Researcher: The target is an HxlR-family transcriptional regulator from Gammaproteobacteria. Its binding site is mostly helical, with contributions from strands and loops, and the binder is an antibody Fv.

Target sequence: MSVFSEPAEVKKNVLATRLRNGETFDATCPSRRLLSHLTSRWGTLTLITLLDGTHRFGELKRKMGGINERMLIKTLKELESTSLVHRKVYPVLPPHTEYALTAQGREAAAHIERLTDWISNHIDGT

Starting binder: VH: QVQLVQSGAEVKKPGSSVKVSCKASGYTFTDHAIEWVRQAPGQGLEWMGIISGESGLADYNQRFKGRVTITADESTSTAYMELSSLRSEDTAVYYCARLADTPSMPLDLWGQGTLVTVSS VL: DIVMTQTPLSLSVTPGQPASISCRSSQSLLGDNGNSALHWYLQKPGQSPQLLIYEASKRFSGVPDRFSGSGSGTDFTLKISRVEAEDVGVYYCMQSLQDPVTFGQGTKLEIK

The two are predicted to dock like this:
């Protein structure tokens, strides 16, 4: 019956509309929590790095200069908790672990990539 | 049984090195980082550094960088802390502890401690 | 470095009476997830530290419900509703918000 379960169009200003209407957006709100992970320095860099494919923890740390073990562990756990990143354990000897974007994570990372592209073009044009 | 078991007590001369082991059992070693914390006699707790079993890469408290090396052997589920150029003020109990698998990252499992005594 | 200051440094309590320990940080411990990166440990005589409370107020598995934590931002409190003989030891607060991880000086709890 319902071939139209939800509006197909992504509403670009849902948060902005809510804020315009005077709603408070505190740190415990799920949308704010997700936004903070996506837009954090290390969250952004992790998502963009994983667009190039799966990575081991050490490869991520090496590519994300300046991140320490604690911060990378935290970032990956946070992204996993939001279902944007998947941790895959390969049952081989010696065993190893890789991190990859989920389908949702790839969608989010594409939005982040467009933002970083805009930033790069803005800097080059100035 | 989930536990961290450390190597035994050591007595060292100033200027030498010590290497303390920490063997994990009862859980998947690569799921948790290991941290090292020391406690001088009658003193509080001082964080030394962290290592992930997955990468074998470590980070250190800046006050120990250059003298401390933290390593891990995934095949034996064992972490190591080596402190070089020992001084009398390095006399302490050295603990390994497991980082909890939560974003707030408390230390939820501690080894029994290893007394290192540095005396001339 | 985030400085952690505990008060009192020593506490002598009659069995069955309450106890309260304060921990203050030099900067906010509120994490991006809305939880405080503040944890409490007990080190009983001759033992290694053990986790009591994580994220300011969450009781670790197996910890009796007479232990409770509260606070946010820079001010945190550990409370013991009825002190028992087995609660003797040194209590430490710890912040895990940023490296280096730092601890309070410790509060020694003794029974009168």
């Amino acid at each position: 019956m319902s071939v139209f379960s939800e509006p197909a169009e992504v509403k670009k200003n849902v948060l902005a509309t809510r804020l315009r209407n005077g709603e408070t957006f505190d740190a415990t709100c799920p949308s704010r929590r997700l936004l903070s992970h996506l837009t954090s320095r290390w969250g952004t860099l992790t998502l963009i790095t994983l667009l190039d494919g799966t990575h081991r923890f050490g490869e991520l740390k090496r590519k994300m200069g300046g991140i320490n073990e604690r911060m990378l562990i935290k970032t990956l756990k946070e992204l996993e908790s939001t279902s944007l990143v998947h941790r895959k354990v390969y049952p081989v000897l010696p065993p190893h672990t890789e991190y990859a974007l989920t389908a949702q994570g790839r969608e989010a990372a594409a939005h982040i990539e467009r933002l970083t592209d805009w930033i790069s073009n803005h800097i080059d044009g100035t | 049984q989930v536990q961290l078991v450390q190597s035994g007590a050591e007595v060292k001369k100033p200027g030498s090195s010590v290497k303390v082991s920490c063997k994990a059992s009862g859980y998947t070693f690569t799921d948790h980082a290991i941290e090292w914390v020391r406690q001088a006699p009658g003193q509080g707790l001082e964080w030394m550094g962290i290592i992930s079993g997955e990468s074998g890469l470590a980070d250190y408290n800046q006050r120990f960088k250059g003298r401390v090396t933290i390593t891990a052997d995934e095949s034996t589920s064992t972490a190591y802390m080596e402190l070089s150029s020992l001084r009398s003020e390095d006399t302490a109990v050295y603990y390994c502890a497991r980082l909890a698998d939560t974003p707030s990252m408390p230390l939820d499992l501690w080894g029994q401690g290893t007394l290192v005594t540095v005396s001339s | 470095d985030i400085v952690m200051t505990q008060t009192p440094l020593s506490l002598s309590v009659t069995p069955g009476q309450p106890a309260s320990i304060s921990c203050r940080s030099s900067q906010s411990l509120l994490g991006d997830n809305g939880n405080s990166a503040l944890h409490w440990y007990l080190q009983k005589p001759g033992q290694s530290p053990q986790l009591l409370i994580y994220e300011a107020s969450k009781r670790f598995s197996g910890v009796p419900d007479r232990f409770s934590g509260s606070g946010s931002g820079t001010d945190f409190t550990l409370k013991i509703s009825r002190v028992e003989a087995e609660d003797v030891g040194v209590y430490y607060c710890m912040q895990s918000l940023q490296d280096p991880v730092t601890f309070g000086q410790g509060t020694k709890l003794e029974i009168k």

Modeller: The structures and binding effects here are computed predictions, not experimental findings. Binder residues carry HC or LC for heavy or light chain, and unprefixed residues are the target's. Numbering runs sequentially along each chain. Each round builds on the best design so far, the reference.

Researcher: Would phenylalanine in place of HC Glu54 hurt binding?

Modeller: Yes, it's predicted to hurt. The glutamate rests against Phe57, forms a salt bridge with Arg87 and hydrogen-bonds to Thr97 and Tyr99. The variant has no reliable pose, but phenylalanine cannot make those polar bonds, which probably explains the loss.

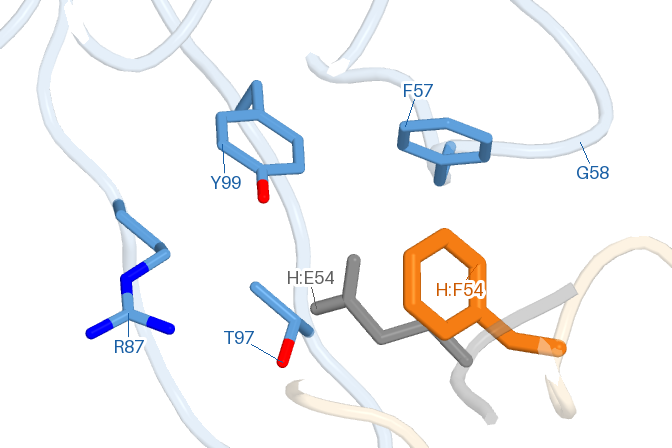
Phenylalanine (orange) in place of HC Glu54 (gray), with target residues including Phe57, Arg87 and Tyr99 in blue. Only one of the repeated predictions is pictured each time, with dashes for its possible hydrogen bonds; the text goes by what most predictions agree on, which may be fewer bonds.

Researcher: Which binds more tightly, the reference or a variant with glutamine in place of HC Leu99?

Modeller: The reference, by a large predicted margin. The leucine makes a hydrophobic contact with Ile73, where a polar amide is presumably a poor substitute. The glutamine's own contacts are uncertain.

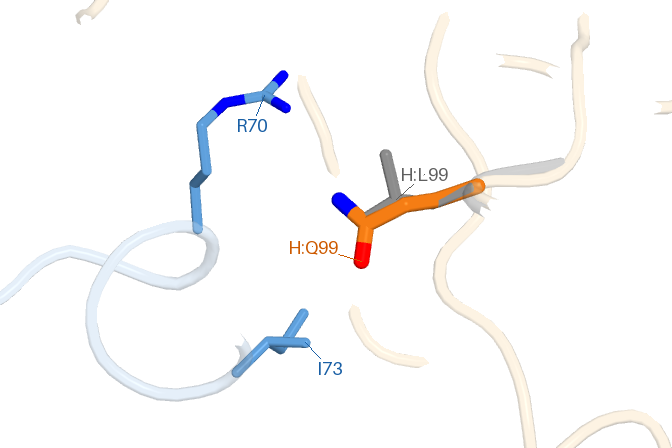
Glutamine in place of HC Leu99, overlaid on the reference pose beside target Arg70 and Ile73.

Researcher: With lysine in place of HC Ala58, does the design bind less well?

Modeller: Yes, far less well in the predictions. The alanine only grazes Lys61 and Glu69. A long, positive side chain might crowd the loop or repel Lys61, but there is no dependable pose to settle the cause.

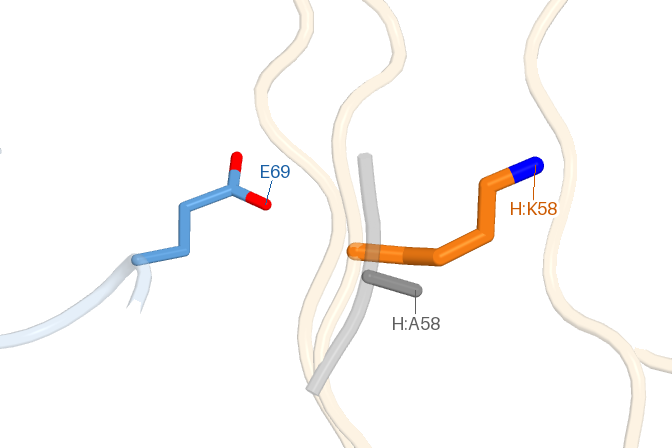
Lysine in place of HC Ala58, with target Glu69.

Researcher: Is histidine in place of HC Asp59 likely to strengthen binding?

Modeller: Yes, that's the prediction, and this becomes the reference. The aspartate's salt bridge with Lys61 and hydrogen bond to the Glu69 backbone disappear. Histidine still lies against Asn68 and Glu69, and adds a hydrogen bond to Asn68. Removing a negative charge beside Glu69 may help. Elsewhere, HC Trp47 gains contact with Arg70, HC Leu57 with Glu69 and HC Pro103 with Glu78, while HC Ile50 loses Glu69.

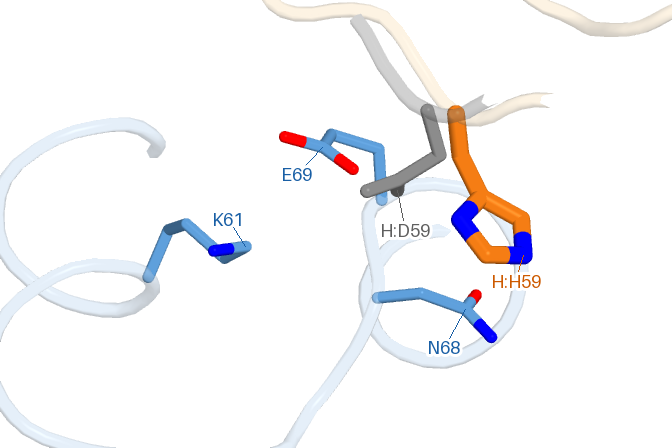
Histidine in place of HC Asp59, with target Lys61, Asn68 and Glu69.

Researcher: Any benefit from arginine in place of HC Leu57 together with methionine in place of HC Pro103?

Modeller: None. The pair is a large predicted liability. The leucine sits against Lys61 and Glu69, and the proline against Lys77 and Glu78. Arginine might repel Lys61, and losing proline might loosen CDR-H3, but the variant cannot be placed reliably and neither mutation can be singled out.

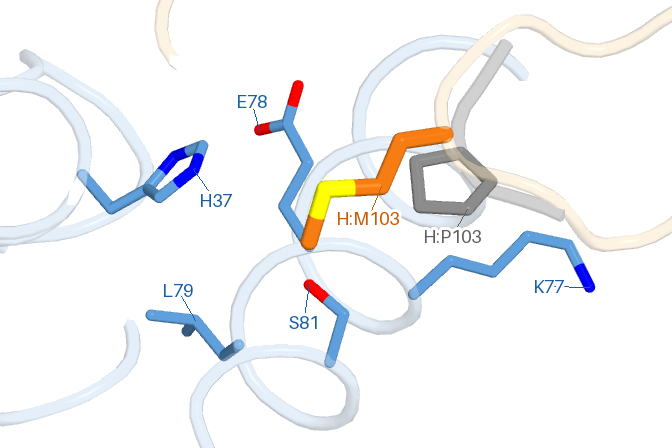
Methionine in place of HC Pro103, overlaid on the reference pose near target His37, Lys77, Glu78 and Ser81.

Researcher: What is the expected outcome of asparagine in place of LC Lys58?

Modeller: Predicted binding is comparable, so the reference stays. Neither residue at this CDR-L2 position keeps steady contact with the target, which may be why the charge matters little.

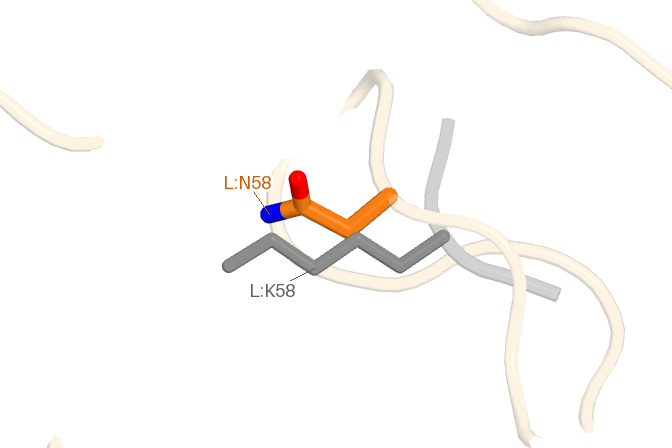
Asparagine in place of LC Lys58, with no target residue near enough to show.

Researcher: Would lysine in place of HC Leu57, plus tryptophan in place of HC Asp101, hurt binding?

Modeller: Yes, they're predicted to hurt badly, and no clear pose emerges. Tryptophan cannot keep the aspartate's salt bridge with Lys77, while lysine brings a positive charge to where leucine meets Lys61 and Glu69. Either mutation, or both, could be responsible.

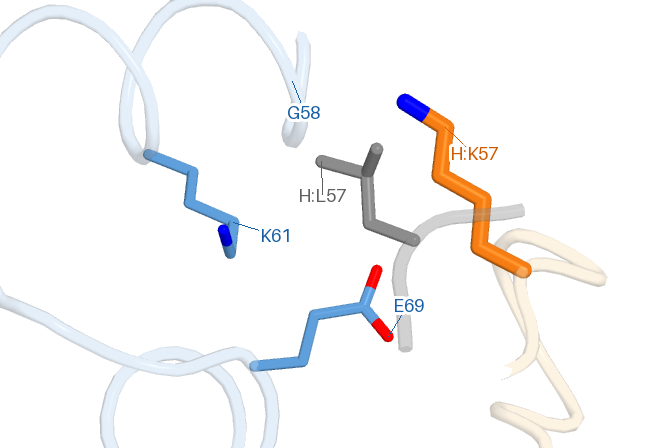
Lysine in place of HC Leu57, with target Gly58, Lys61 and Glu69.

Researcher: Take asparagine in place of HC His59 and tyrosine in place of HC Met105. Does that variant or the reference bind more tightly?

Modeller: The reference is predicted to, by far. The histidine engages Asn68 and Glu69, and the flexible methionine fits against Arg70, Ile73 and Lys74. Asparagine may cover less surface, and a rigid ring may fit poorly. The new contacts are uncertain, and this round doesn't separate the effects.

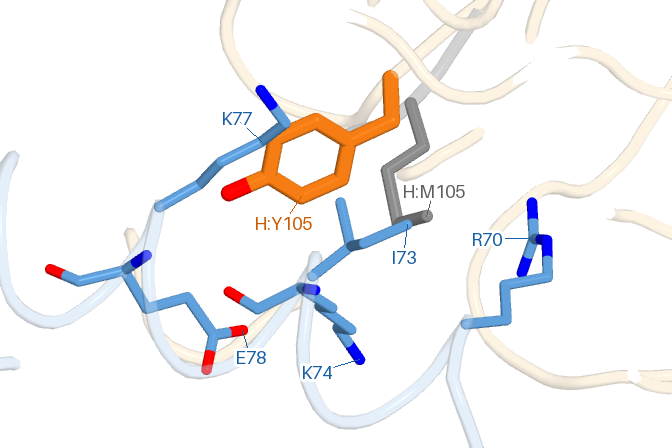
Tyrosine in place of HC Met105, overlaid on the reference pose near target Arg70, Ile73 and Lys74.

Researcher: Does a variant with phenylalanine in place of LC Asp99 bind less well?

Modeller: Yes, modelled binding is much weaker. This CDR-L3 aspartate hydrogen-bonds to Asn68 in the reference. The variant lacks a trustworthy pose, but a bulky ring unable to make that bond plausibly suits this polar spot poorly.

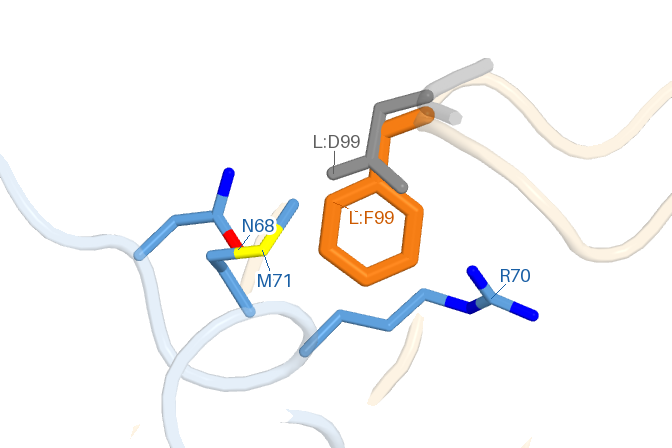
Phenylalanine in place of LC Asp99, overlaid on the reference pose with target Asn68, Arg70 and Met71.

Researcher: Are alanine in place of HC Glu54 and aspartate in place of HC Pro103 likely to strengthen binding?

Modeller: No, together they're expected to weaken it greatly. Alanine cannot reproduce the glutamate's bonds to Arg87 and Tyr99, and offers Phe57 less surface. Aspartate puts a negative charge where proline meets Lys77 and Glu78, possibly repelling the latter. The binding arrangement is unclear, as is each mutation's share.

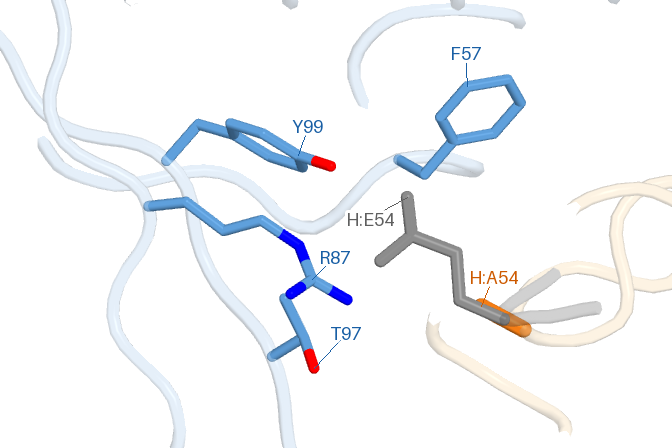
Alanine in place of HC Glu54, overlaid on the reference pose with target Phe57, Arg87, Thr97 and Tyr99.

Researcher: Any binding benefit from tyrosine in place of HC Glu35?

Modeller: None. It's predicted to be a severe liability. The glutamate forms a salt bridge with Arg70. Tyrosine's placement is uncertain, but losing the charge and adding bulk are both plausible causes.

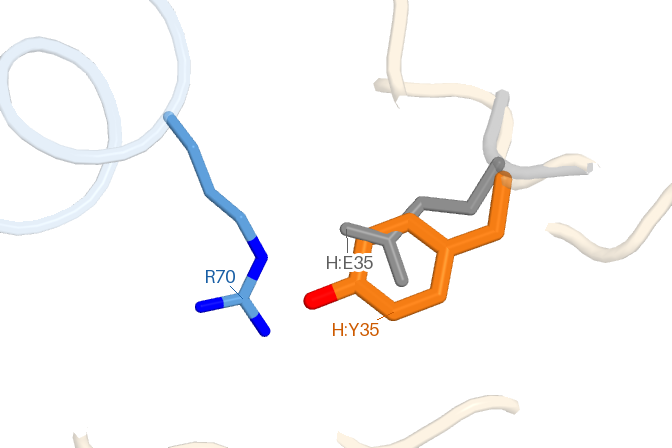
Tyrosine in place of HC Glu35, overlaid on the reference pose beside target Arg70.

Researcher: What should we expect from tyrosine in place of LC Asp32?

Modeller: Computed binding is about level with the reference, which is kept. In CDR-L1, the aspartate touches Ser36, while tyrosine also reaches His37 and Ser40. The wider contact brings no evident gain.

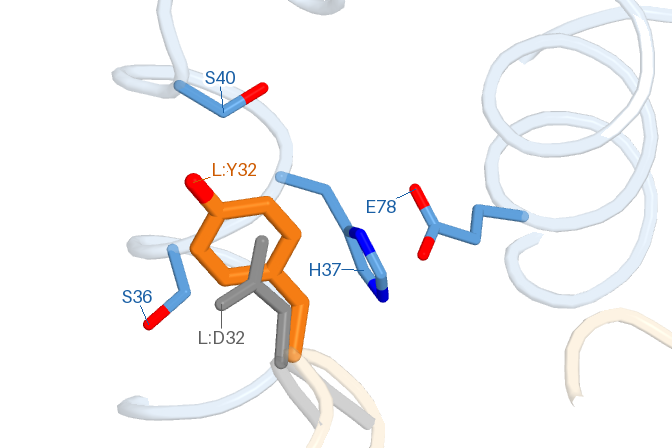
Tyrosine in place of LC Asp32, with target Ser36, His37, Ser40 and Glu78.

Researcher: Would tyrosine in place of LC Asn33, with glutamate in place of LC Leu97, hurt binding?

Modeller: No, they're actually predicted to help, and both enter the reference. The asparagine has a backbone hydrogen bond with Arg33, whereas tyrosine lies against that residue. The leucine only brushes Lys74, whereas glutamate forms a salt bridge with it. Aromatic packing and charge pairing could each contribute, but neither is isolated.

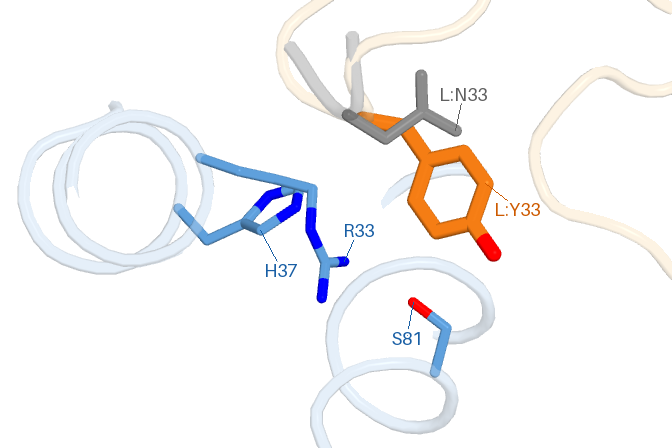
Tyrosine in place of LC Asn33, with target Arg33, His37 and Ser81.

Researcher: Compare threonine in place of HC Gly53 with the reference. Which binds more tightly?

Modeller: The threonine variant, by prediction, so it becomes the reference. Neither residue steadily touches the target, so direct contacts don't explain the gain. HC Ile50 now meets Ile73, and threonine may restrain CDR-H2 in a useful shape, though that is an inference.

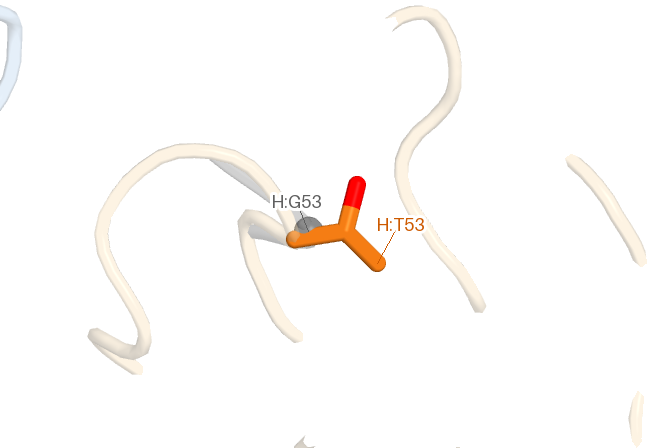
Threonine in place of HC Gly53, with no target residue close enough to draw.

Researcher: With glutamate in place of LC Asp32, does the design bind less well?

Modeller: No, about as well in the predictions, and the reference is unchanged. Both residues make a backbone hydrogen bond with Ser36. The longer glutamate brings its charge near Glu78, also negative, at no apparent net cost.

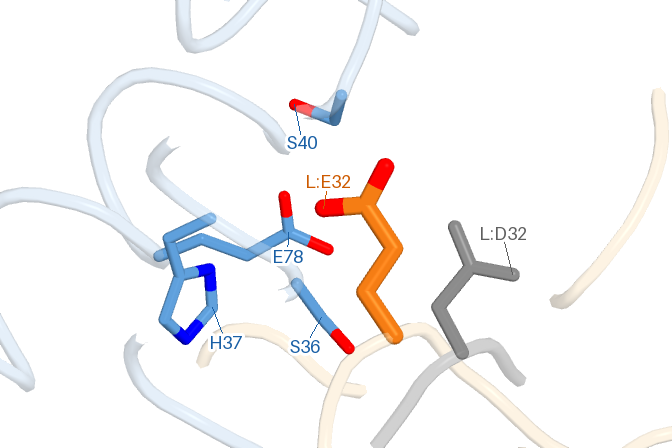
Glutamate in place of LC Asp32, with target Ser36, His37, Ser40 and Glu78.

Researcher: Which design is best overall?

Modeller: The one with threonine in place of HC Gly53, histidine in place of HC Asp59, tyrosine in place of LC Asn33 and glutamate in place of LC Leu97. It is predicted to bind far better than the start, with moderate confidence in its interface.

Final binder: VH: QVQLVQSGAEVKKPGSSVKVSCKASGYTFTDHAIEWVRQAPGQGLEWMGIISTESGLAHYNQRFKGRVTITADESTSTAYMELSSLRSEDTAVYYCARLADTPSMPLDLWGQGTLVTVSS VL: DIVMTQTPLSLSVTPGQPASISCRSSQSLLGDYGNSALHWYLQKPGQSPQLLIYEASKRFSGVPDRFSGSGSGTDFTLKISRVEAEDVGVYYCMQSEQDPVTFGQGTKLEIK

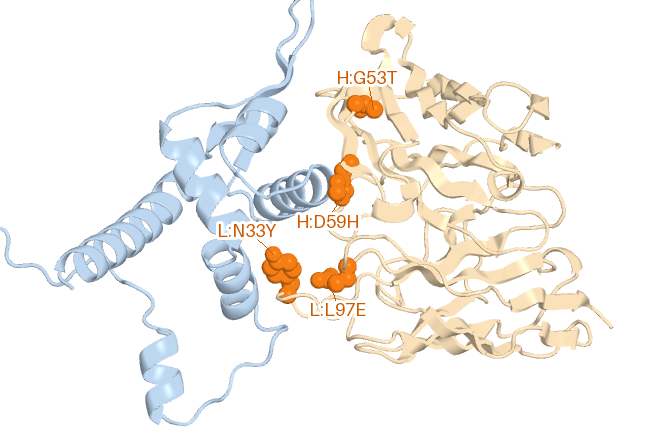
The final complex, with the target pale blue, the binder pale orange and the mutated side chains as orange spheres.

Researcher: What does this target want from a binder?

Modeller: The predictions favor acidic side chains facing its positive charges: HC Asp31 and HC Glu54 at Arg87, HC Glu35 at Arg70, HC Asp101 at Lys77 and LC Glu97 at Lys74. Beside Asn68 and the negative Glu69, however, HC His59 does better than aspartate.

They also favor keeping nonpolar side chains around Arg70 and Ile73, namely HC Trp47, HC Ile50, HC Leu99 and HC Met105, with HC Leu57 and HC Pro103 packing nearby. In the final model, LC Tyr33 lies against Ser36, His37 and Glu78, hydrogen-bonds to Glu78 and has a backbone hydrogen bond with Arg33. HC Thr53 appears to help indirectly.

They argue against aromatic replacements for HC Glu35, HC Glu54 or LC Asp99, glutamine in place of HC Leu99, and lysine in place of HC Ala58. A positive residue in place of HC Leu57 is also suspect, as is replacing HC Pro103, though that evidence comes only from paired mutations.